Client: The target is a TrbM/KikA/MpfK family conjugal transfer protein from Paraburkholderia: MKKVIATLVIAASGFVIDTSAHASDACETIICLAGLLQGSGGGSECDSAVAEYFDIVPTRHGHPDLSAMPKQRLAFLNQCSSDVGTWKTDINNAYGQTY

The starting antibody Fv, numbered sequentially along each chain (HC heavy, LC light), is: VH: QVQLKESGPGLVAPSQSLSITCTVSGFSLSKRSVNWVRQPPEKGLEWLGMIFRDGDTDYNSALKSRLSITKDNSKSQVFLKMNSLQTDDTARYYCAMKKFGPSLGYWGQGTLVTVSA VL: NIMMTQSPSSLAVSAGEKVTMSCKSSQSLLDEGSKKNYLAWYQQKPGQSPKLLIYWASDRDSGVPDRFTGSGSGTDFTLTINSVQTEDLAVYYCHQYIEPPTFGGGTKLEIK

This is the structural model for those sequences.
């Protein structure tokens, strides 16, 4: 189910993501957040993938660590082994410190 | 399907401690954070704090000295403890989770806690 | 902490009318890097839990009717209901999620 929605979102941008068994959560997150950056907002099928990315919130002394957060979020996106062009960096530049 | 359900004591005496359990289904607590929000009767919403996926916490500074949030990932449970209850702690207590970005899109039904002698 | 002020505290309108309500923050909610305002709107019908309507000031959650429109930026935000329906009877809360998160006091909407 997530694969179908993720493919449709990326197809509007001209990318096709390989939905191999490895890191399917990260690849689906990329598809859903790419759609969000393009103004589509994704559907309800994107809710969990988007929320997982935004829940990567490292802390220091009980407060969000804004320098670590984009690094850990990019490491998560890099679990997607598919060639997604610049989307990992585009997403992380836009949302990497949003929590 | 994400579901959250709060379970609490209902009635608590002043100066005692409150313990509420939030049971989550549809997501893994090893991947998701949980927030606590309360609402006194006929009044607005107040954020209490949250527990991050790694188990670290952040608290409302006005209540920080009285709050403790912990969890058990294997049981899909998050625990709110509040000490030194007063009557103005009477409220409906909610657990909630992010949906799009940091916005709280998943809410439990809440549990009413009445603090009364 | 960022203070959130909602106005009016309550209003009553007839079905079909347009409603606007205001939310003002004591500090800017605009993140210059992402260009996103960290502001959400919630609807709470009588006896129910809050329901997310709008996130990032203007984006509708899935399933929210298009008569609900969020607008504004920086410190001044508006929720508009273009043609109010009877099921819209609720209290509406704005919520900023810059640390630490805070809610506005709410605007109660009644239908005549």
């Amino acid at each position: 189910m997530k694969k179908v929605i993720a493919t449709l979102v990326i197809a509007a941008s001209g990318f096709v993501i390989d939905t191999s068994a490895h890191a399917s959560d990260a690849c689906e997150t990329i598809i859903c957040l790419a759609g969000l950056l393009q103004g589509s907002g994704g559907g309800s099928e994107c809710d969990s993938a988007v929320a997982e990315y935004f829940d990567i919130v490292p802390t220091r002394h009980g407060h969000p660590d804004l320098s670590a957060m984009p690094k850990q979020r990019l490491a998560f996106l890099n679990q997607c082994s598919s060639d997604v062009g610049t989307w990992k960096t585009d997403i992380n530049n836009a949302y990497g410190q949003t929590y | 399907q994400v579901q959250l359900k709060e379970s609490g004591p209902g009635l608590v005496a002043p100066s005692q401690s409150l313990s509420i359990t939030c049971t989550v289904s549809g997501f893994s607590l090893s991947k998701r954070s949980v927030n606590w929000v309360r609402q006194p009767p006929e009044k607005g919403l107040e954020w209490l704090g949250m527990i991050f996926r790694d188990g670290d916490t952040d608290y409302n500074s006005a209540l920080k000295s009285r709050l403790s949030i912990t969890k058990d990932n294997s049981k899909s449970q998050v625990f709110l403890k509040m000490n030194s209850l007063q009557t103005d702690d009477t409220a409906r207590y909610y657990c909630a989770m992010k949906k799009f970005g940091p916005s709280l899109g998943y809410w439990g039904q809440g549990t009413l806690v009445t603090v009364s002698a | 902490n960022i203070m959130m002020t909602q106005s009016p505290s309550s209003l009553a309108v007839s079905a079909g009318e347009k409603v606007t309500m205001s939310c003002k923050s004591s500090q800017s909610l605009l993140d210059e890097g992402s260009k996103k305002n960290y502001l959400a709107w919630y609807q709470q019908k009588p006896g129910q839990s809050p329901k997310l309507l709008i996130y990032w000031a203007s984006d509708r959650d899935s399933g929210v009717p298009d008569r609900f429109t969020g607008s504004g930026s920086g410190t001044d935000f508006t929720l508009t209901i273009n043609s109010v329906q009877t099921e819209d009877l609720a209290v509406y809360y704005c919520h900023q999620y810059i640390e630490p998160p805070t809610f506005g006091g709410g605007t109660k909407l009644e239908i005549k």

Consultant: All structures and binding effects here are computed rather than measured.

Client: Is the HC Phe100→Tyr variant predicted to bind more tightly than the starting baseline?

Consultant: No, about as tightly, so the baseline stays. In CDR-H3, phenylalanine rests against target Asp47 and Val50. Tyrosine adds hydrogen bonds to Asp47 and the target's Gly42 backbone but loses Val50, apparently an even trade.

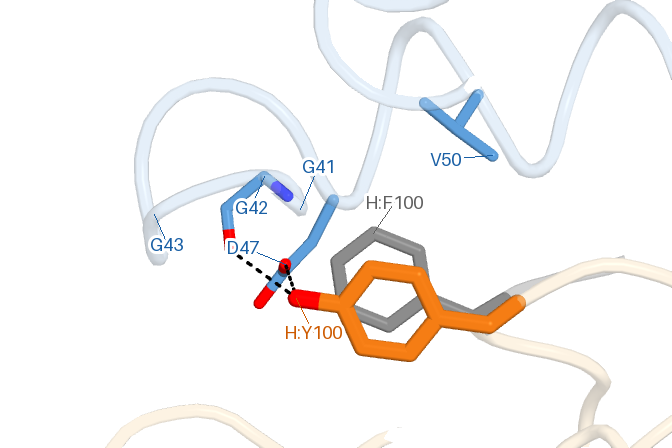
HC Phe100→Tyr near target Gly42, Asp47 and Val50, with the old side chain gray, the new orange and target residues blue. The close-ups each come from a single predicted structure, whose polar contacts are dashed; the text follows the consensus of the predictions, so the two can differ.

Client: What happens to affinity with LC Tyr55→Phe?

Consultant: Predicted affinity holds steady, and we keep tyrosine. This framework residue only grazes target Leu36, and phenylalanine makes no lasting contact, so the hydroxyl probably contributes little.

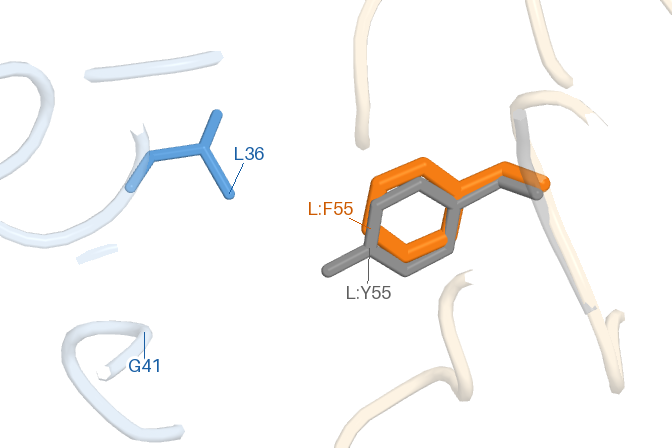
LC Tyr55→Phe near target Leu36 and Gly41.

Client: True or false: HC Asp54→His changes binding very little.

Consultant: False; predicted binding improves, giving a new baseline. The CDR-H2 aspartate hardly reaches target Thr59, whereas histidine's ring lies against it. That packing plausibly explains the gain, even though HC Phe100 loses contact with target Asp47.

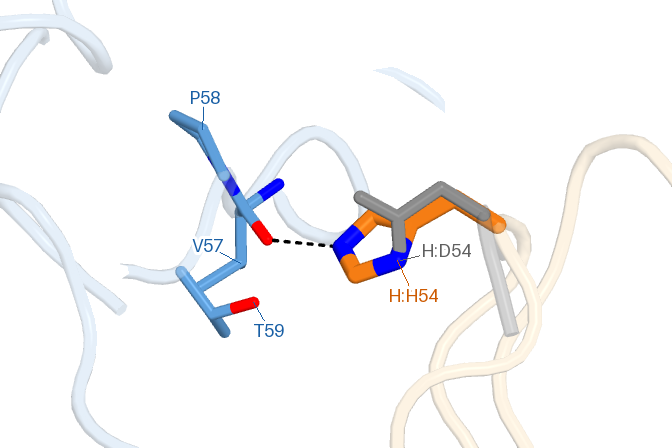
HC Asp54→His beside target Val57, Pro58 and Thr59.

Client: Does combining HC His54→Asp, HC Pro102→Arg and LC Glu99→Pro strengthen or weaken the complex?

Consultant: It weakens the modelled complex, so the baseline stands. Previously, His54 packs against target Thr59, Pro102 against target Tyr99, and Glu99 brushes target His63, Pro64 and Tyr99. The variant has no reliable pose. Undoing the histidine may hurt, but this step cannot separate the replacements.

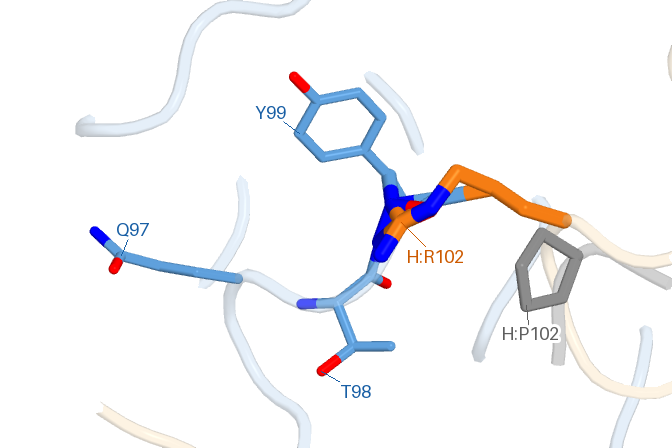
HC Pro102→Arg near target Gln97, Thr98 and Tyr99.

Client: Does the HC Arg32→Gln variant bind more tightly than the baseline?

Consultant: No, far less tightly in the prediction, and we drop it. This CDR-H1 arginine lies against target Ala51 and forms a salt bridge with target Asp55. The variant cannot be placed confidently, but neutral glutamine cannot make that bridge, suggesting an important anchor.

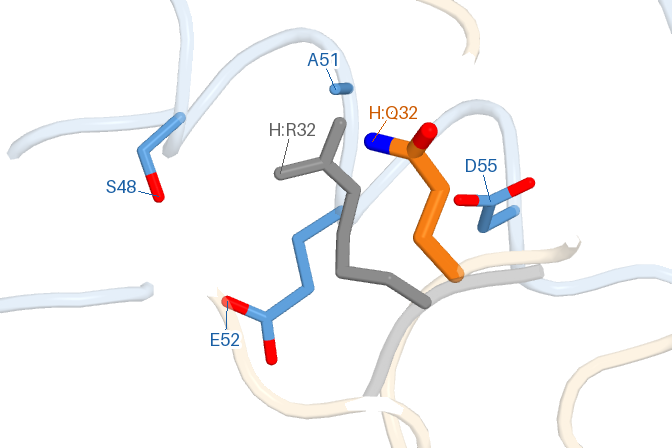
HC Arg32→Gln, overlaid on the earlier pose, near target Ala51, Glu52 and Asp55.

Client: How does affinity respond to LC Glu99→Phe?

Consultant: Computed affinity barely moves, leaving the baseline unchanged. In CDR-L3, glutamate skims target His63, Pro64 and Tyr99. Phenylalanine packs against that tyrosine, and HC Asp56 settles against target Thr59, yet these contacts bring no clear benefit.

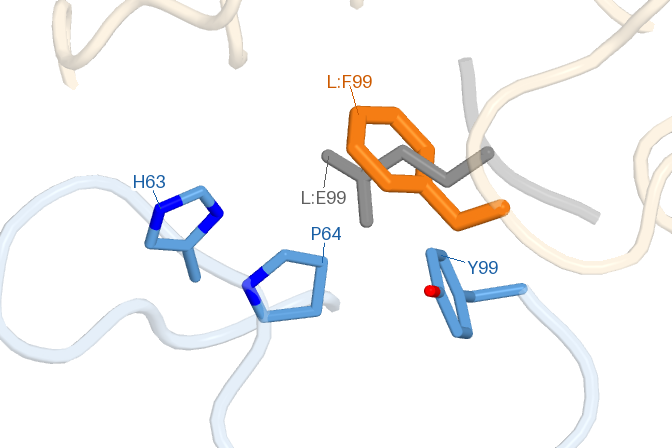
LC Glu99→Phe near target His63, Pro64 and Tyr99.

Client: True or false: HC Lys98→Arg, HC Phe100→Tyr and LC Glu99→Phe together make little difference.

Consultant: False; predicted binding improves, and all three enter the baseline. Arg98 keeps lysine's salt bridge to target Asp55 and adds a hydrogen bond to the target's Phe54 backbone, despite approaching the like-charged target Arg73. Tyr100 retains target Val50, while Phe99 packs against target His63 and Pro64. HC Phe52 and Asp58 also engage that loop, though LC Trp56 loses target Leu36. The aromatic replacements are each neutral alone, which points to arginine or the combination, but arginine is never tested alone.

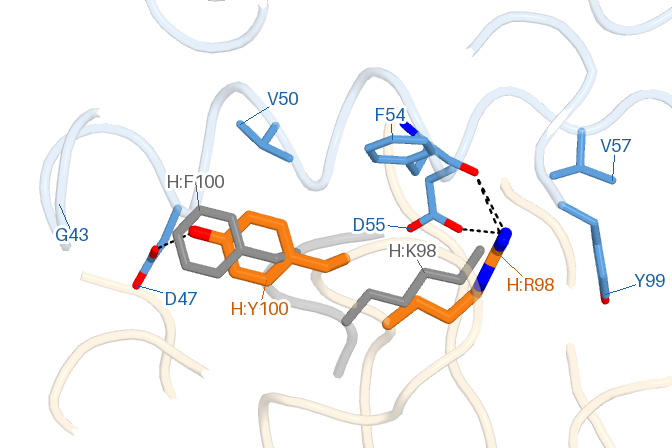
HC Lys98→Arg and Phe100→Tyr near target Asp47, Val50, Phe54 and Asp55.

Client: Do HC Phe52→His, Asp56→Ser and Tyr106→Asn together strengthen or weaken the complex?

Consultant: They greatly weaken it in the model, so none is kept. Phe52 covers target Val57, Thr59 and Pro64; histidine retains only Val57. Serine loses Asp56's hydrogen bond and packing with Thr59, and asparagine loses Tyr106's faint touch on target Asp47. HC His54 and Asp58 also let go, so a loosened CDR-H2 grip is the likely cause.

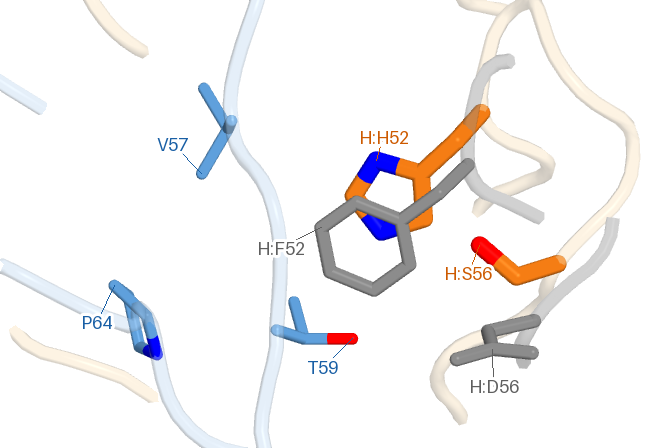
HC Phe52→His and Asp56→Ser near target Val57, Thr59 and Pro64.

Client: Does LC Trp56→Tyr give tighter binding than the baseline?

Consultant: No, predicted binding is weaker, and tryptophan stays. Its broad ring in CDR-L2 spans target Phe54, Tyr95 and Thr98. Tyrosine keeps Thr98 and hydrogen-bonds to the target's Tyr99 backbone, which apparently cannot make up for the lost aromatic packing.

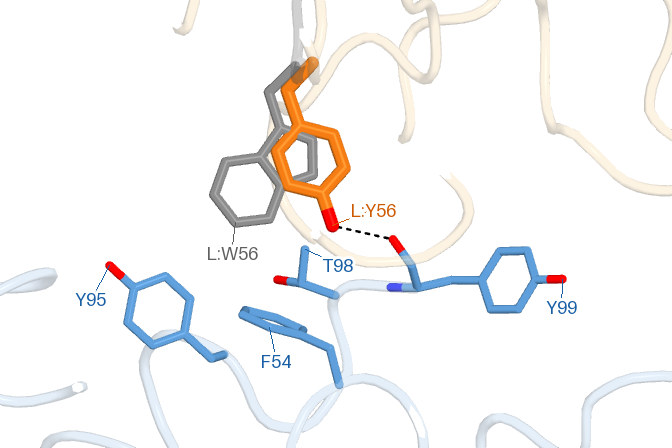
LC Trp56→Tyr near target Phe54, Tyr95, Thr98 and Tyr99.

Client: What happens to affinity with HC Arg53→Gly, His54→Asn and Lys99→Arg?

Consultant: Predicted affinity falls sharply, and the baseline remains. In it, Arg53 contacts target Ile56, His54 packs against target Pro58 and Thr59 and hydrogen-bonds to the latter, and Lys99 pairs with target Asp47. No dependable pose emerges afterward. Shrinking neighboring CDR-H2 side chains may remove support, but individual blame is uncertain.

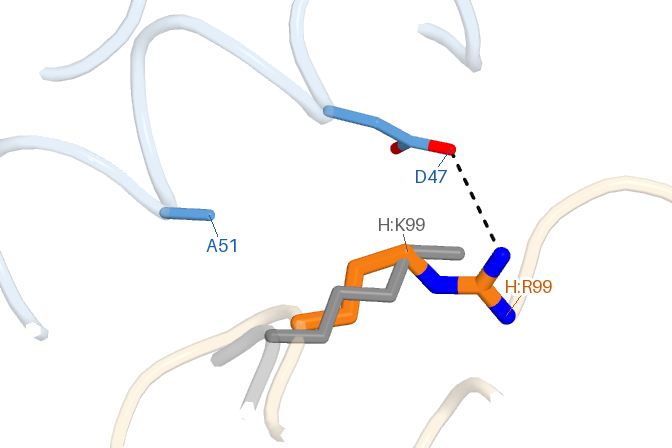
HC Lys99→Arg near target Asp47 and Ala51.

Client: True or false: HC Lys99→Phe, HC Gly101→Trp and LC Tyr38→Met leave binding much the same.

Consultant: False; computed binding deteriorates badly, and we discard them. Phenylalanine cannot replace lysine's salt bridge to target Asp47. Tryptophan may crowd the spot where glycine grazes target Phe54 and Tyr99. Methionine removes the CDR-L1 ring that packs on target Tyr99 and hydrogen-bonds to its backbone. Without a trustworthy pose, these are only possible causes.

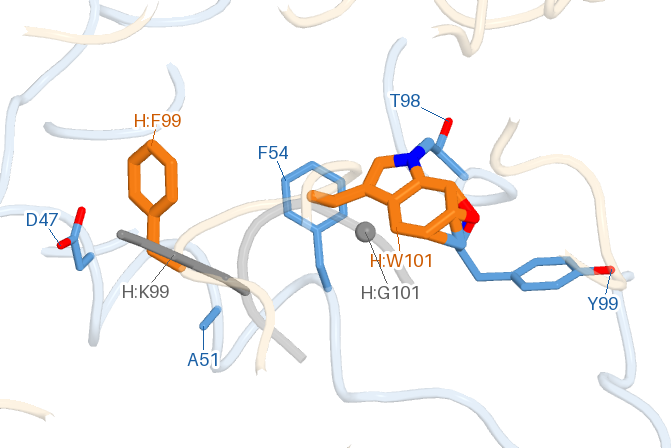
HC Lys99→Phe and Gly101→Trp near target Asp47, Phe54 and Tyr99.

Client: Does HC Arg32→Pro strengthen or weaken the complex?

Consultant: It severely weakens the predicted complex, so arginine stays. Proline loses the packing against target Ala51 and scarcely touches target Asp55. HC Lys31 also loses its salt bridge to target Asp25, and new packing by HC Phe27 and Tyr106 does not compensate. As with glutamine, losing the long, positive side chain seems costly.

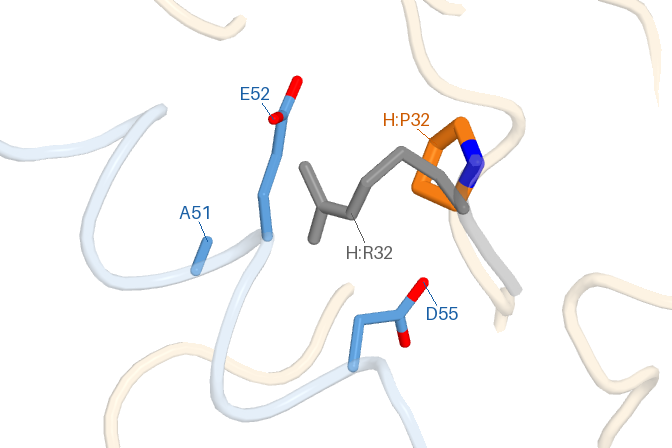
HC Arg32→Pro near target Ala51, Glu52 and Asp55.

Client: Does the variant with HC Asp58→Ser, HC Tyr106→Arg and LC Tyr97→Arg bind more tightly?

Consultant: Yes, by prediction, and it becomes the baseline. Ser58 trades aspartate's hydrogen bond with target His63 for one to the target's Gly62 backbone. Both tyrosines make only glancing contacts, whereas Arg106 forms a salt bridge with target Asp47 and Arg97 packs against target Tyr99. HC Lys99 gives up its own bridge to Asp47. The arginines' reach and charge may help, but the gain belongs to the group.

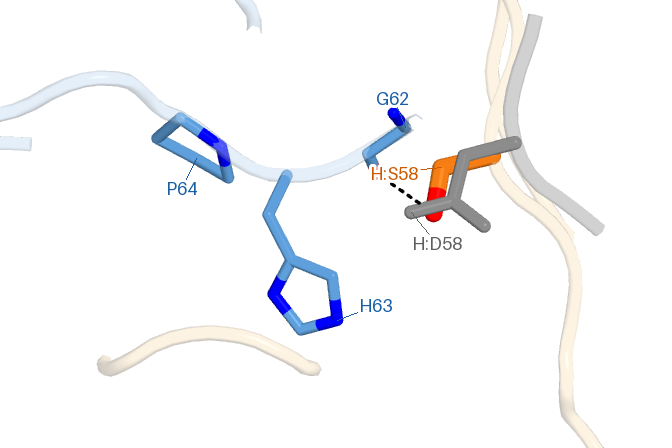
HC Asp58→Ser near target Gly62, His63 and Pro64.

Client: What do HC Lys31→Pro, Arg32→Glu and Gly101→Glu do to affinity?

Consultant: Expected affinity plunges, and the baseline holds. Lys31 and Arg32 form salt bridges with target Asp25 and Asp55, respectively, while Gly101 skims target Val50 and Phe54. The variant's pose is unresolved, but removing positive charges and adding negative ones probably suits this acidic surface poorly.

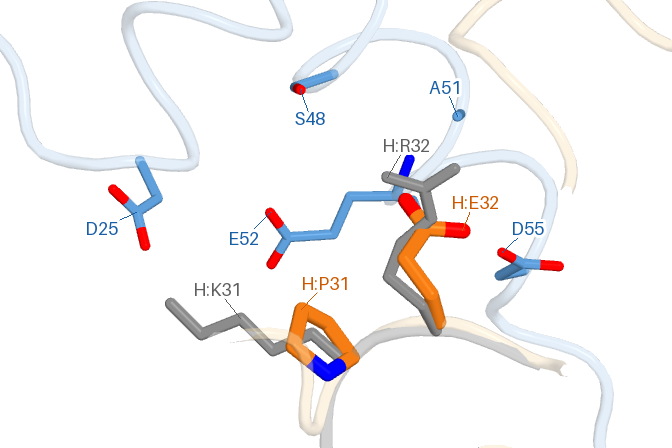
HC Arg32→Glu and Lys31→Pro, overlaid on the earlier pose, near target Asp25, Glu52 and Asp55.

Client: True or false: LC Tyr38→Ser changes binding very little.

Consultant: False; predicted binding improves, and serine joins the baseline. Tyrosine packs against and hydrogen-bonds to target Thr98, while serine makes no persistent contact. However, LC Asp31 now hydrogen-bonds to Thr98, and LC Arg97 to target Tyr99. The smaller side chain may give its neighbors room to engage.

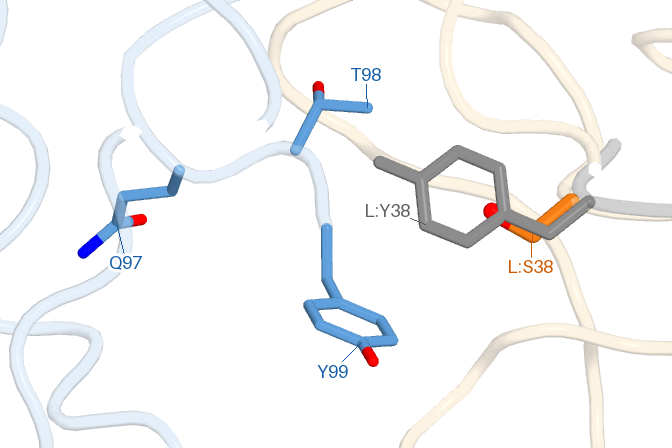
LC Tyr38→Ser near target Gln97, Thr98 and Tyr99.

Client: Which design is best overall?

Consultant: That last baseline, with a confidently modelled interface and far better predicted binding than the start. It carries HC His54, Ser58, Arg98, Tyr100 and Arg106, plus LC Ser38, Arg97 and Phe99: VH: QVQLKESGPGLVAPSQSLSITCTVSGFSLSKRSVNWVRQPPEKGLEWLGMIFRHGDTSYNSALKSRLSITKDNSKSQVFLKMNSLQTDDTARYYCAMRKYGPSLGRWGQGTLVTVSA VL: NIMMTQSPSSLAVSAGEKVTMSCKSSQSLLDEGSKKNSLAWYQQKPGQSPKLLIYWASDRDSGVPDRFTGSGSGTDFTLTINSVQTEDLAVYYCHQRIFPPTFGGGTKLEIK

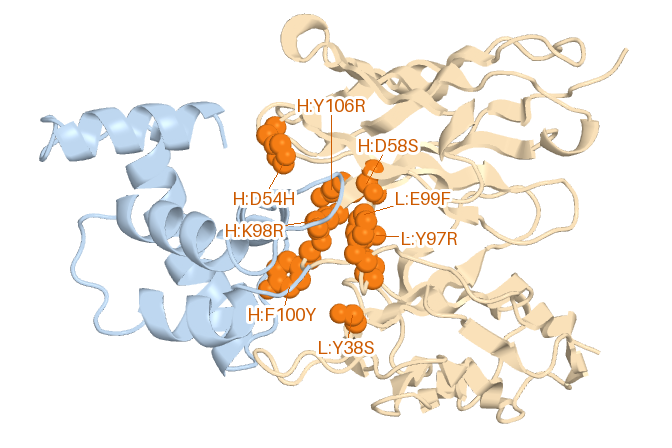
The final complex, with the target pale blue, the binder pale orange and changed side chains as orange spheres.

Client: What does this target want from a binder?

Consultant: The predictions favor positive side chains facing its acidic residues: HC Arg32 above all, joined by Arg98 at target Asp55, Lys31 at target Asp25 and Arg106 at target Asp47. HC Ser33 adds hydrogen bonds to Asp55.

Around target Thr59, they favor rings at HC 52 and 54, with HC Asp56 as a hydrogen-bond partner. Target Leu36, Phe54 and Tyr95 suit the broad LC Trp56. At the target's Thr98 and Tyr99, they favor a small serine at LC 38, with LC Asp31 and Arg97 supplying hydrogen bonds.

Avoid replacing HC Arg32, shrinking LC Trp56 or stripping CDR-H2 of its contacts. Bulk or negative charge at HC Gly101 also looks risky, though both appear only alongside other replacements.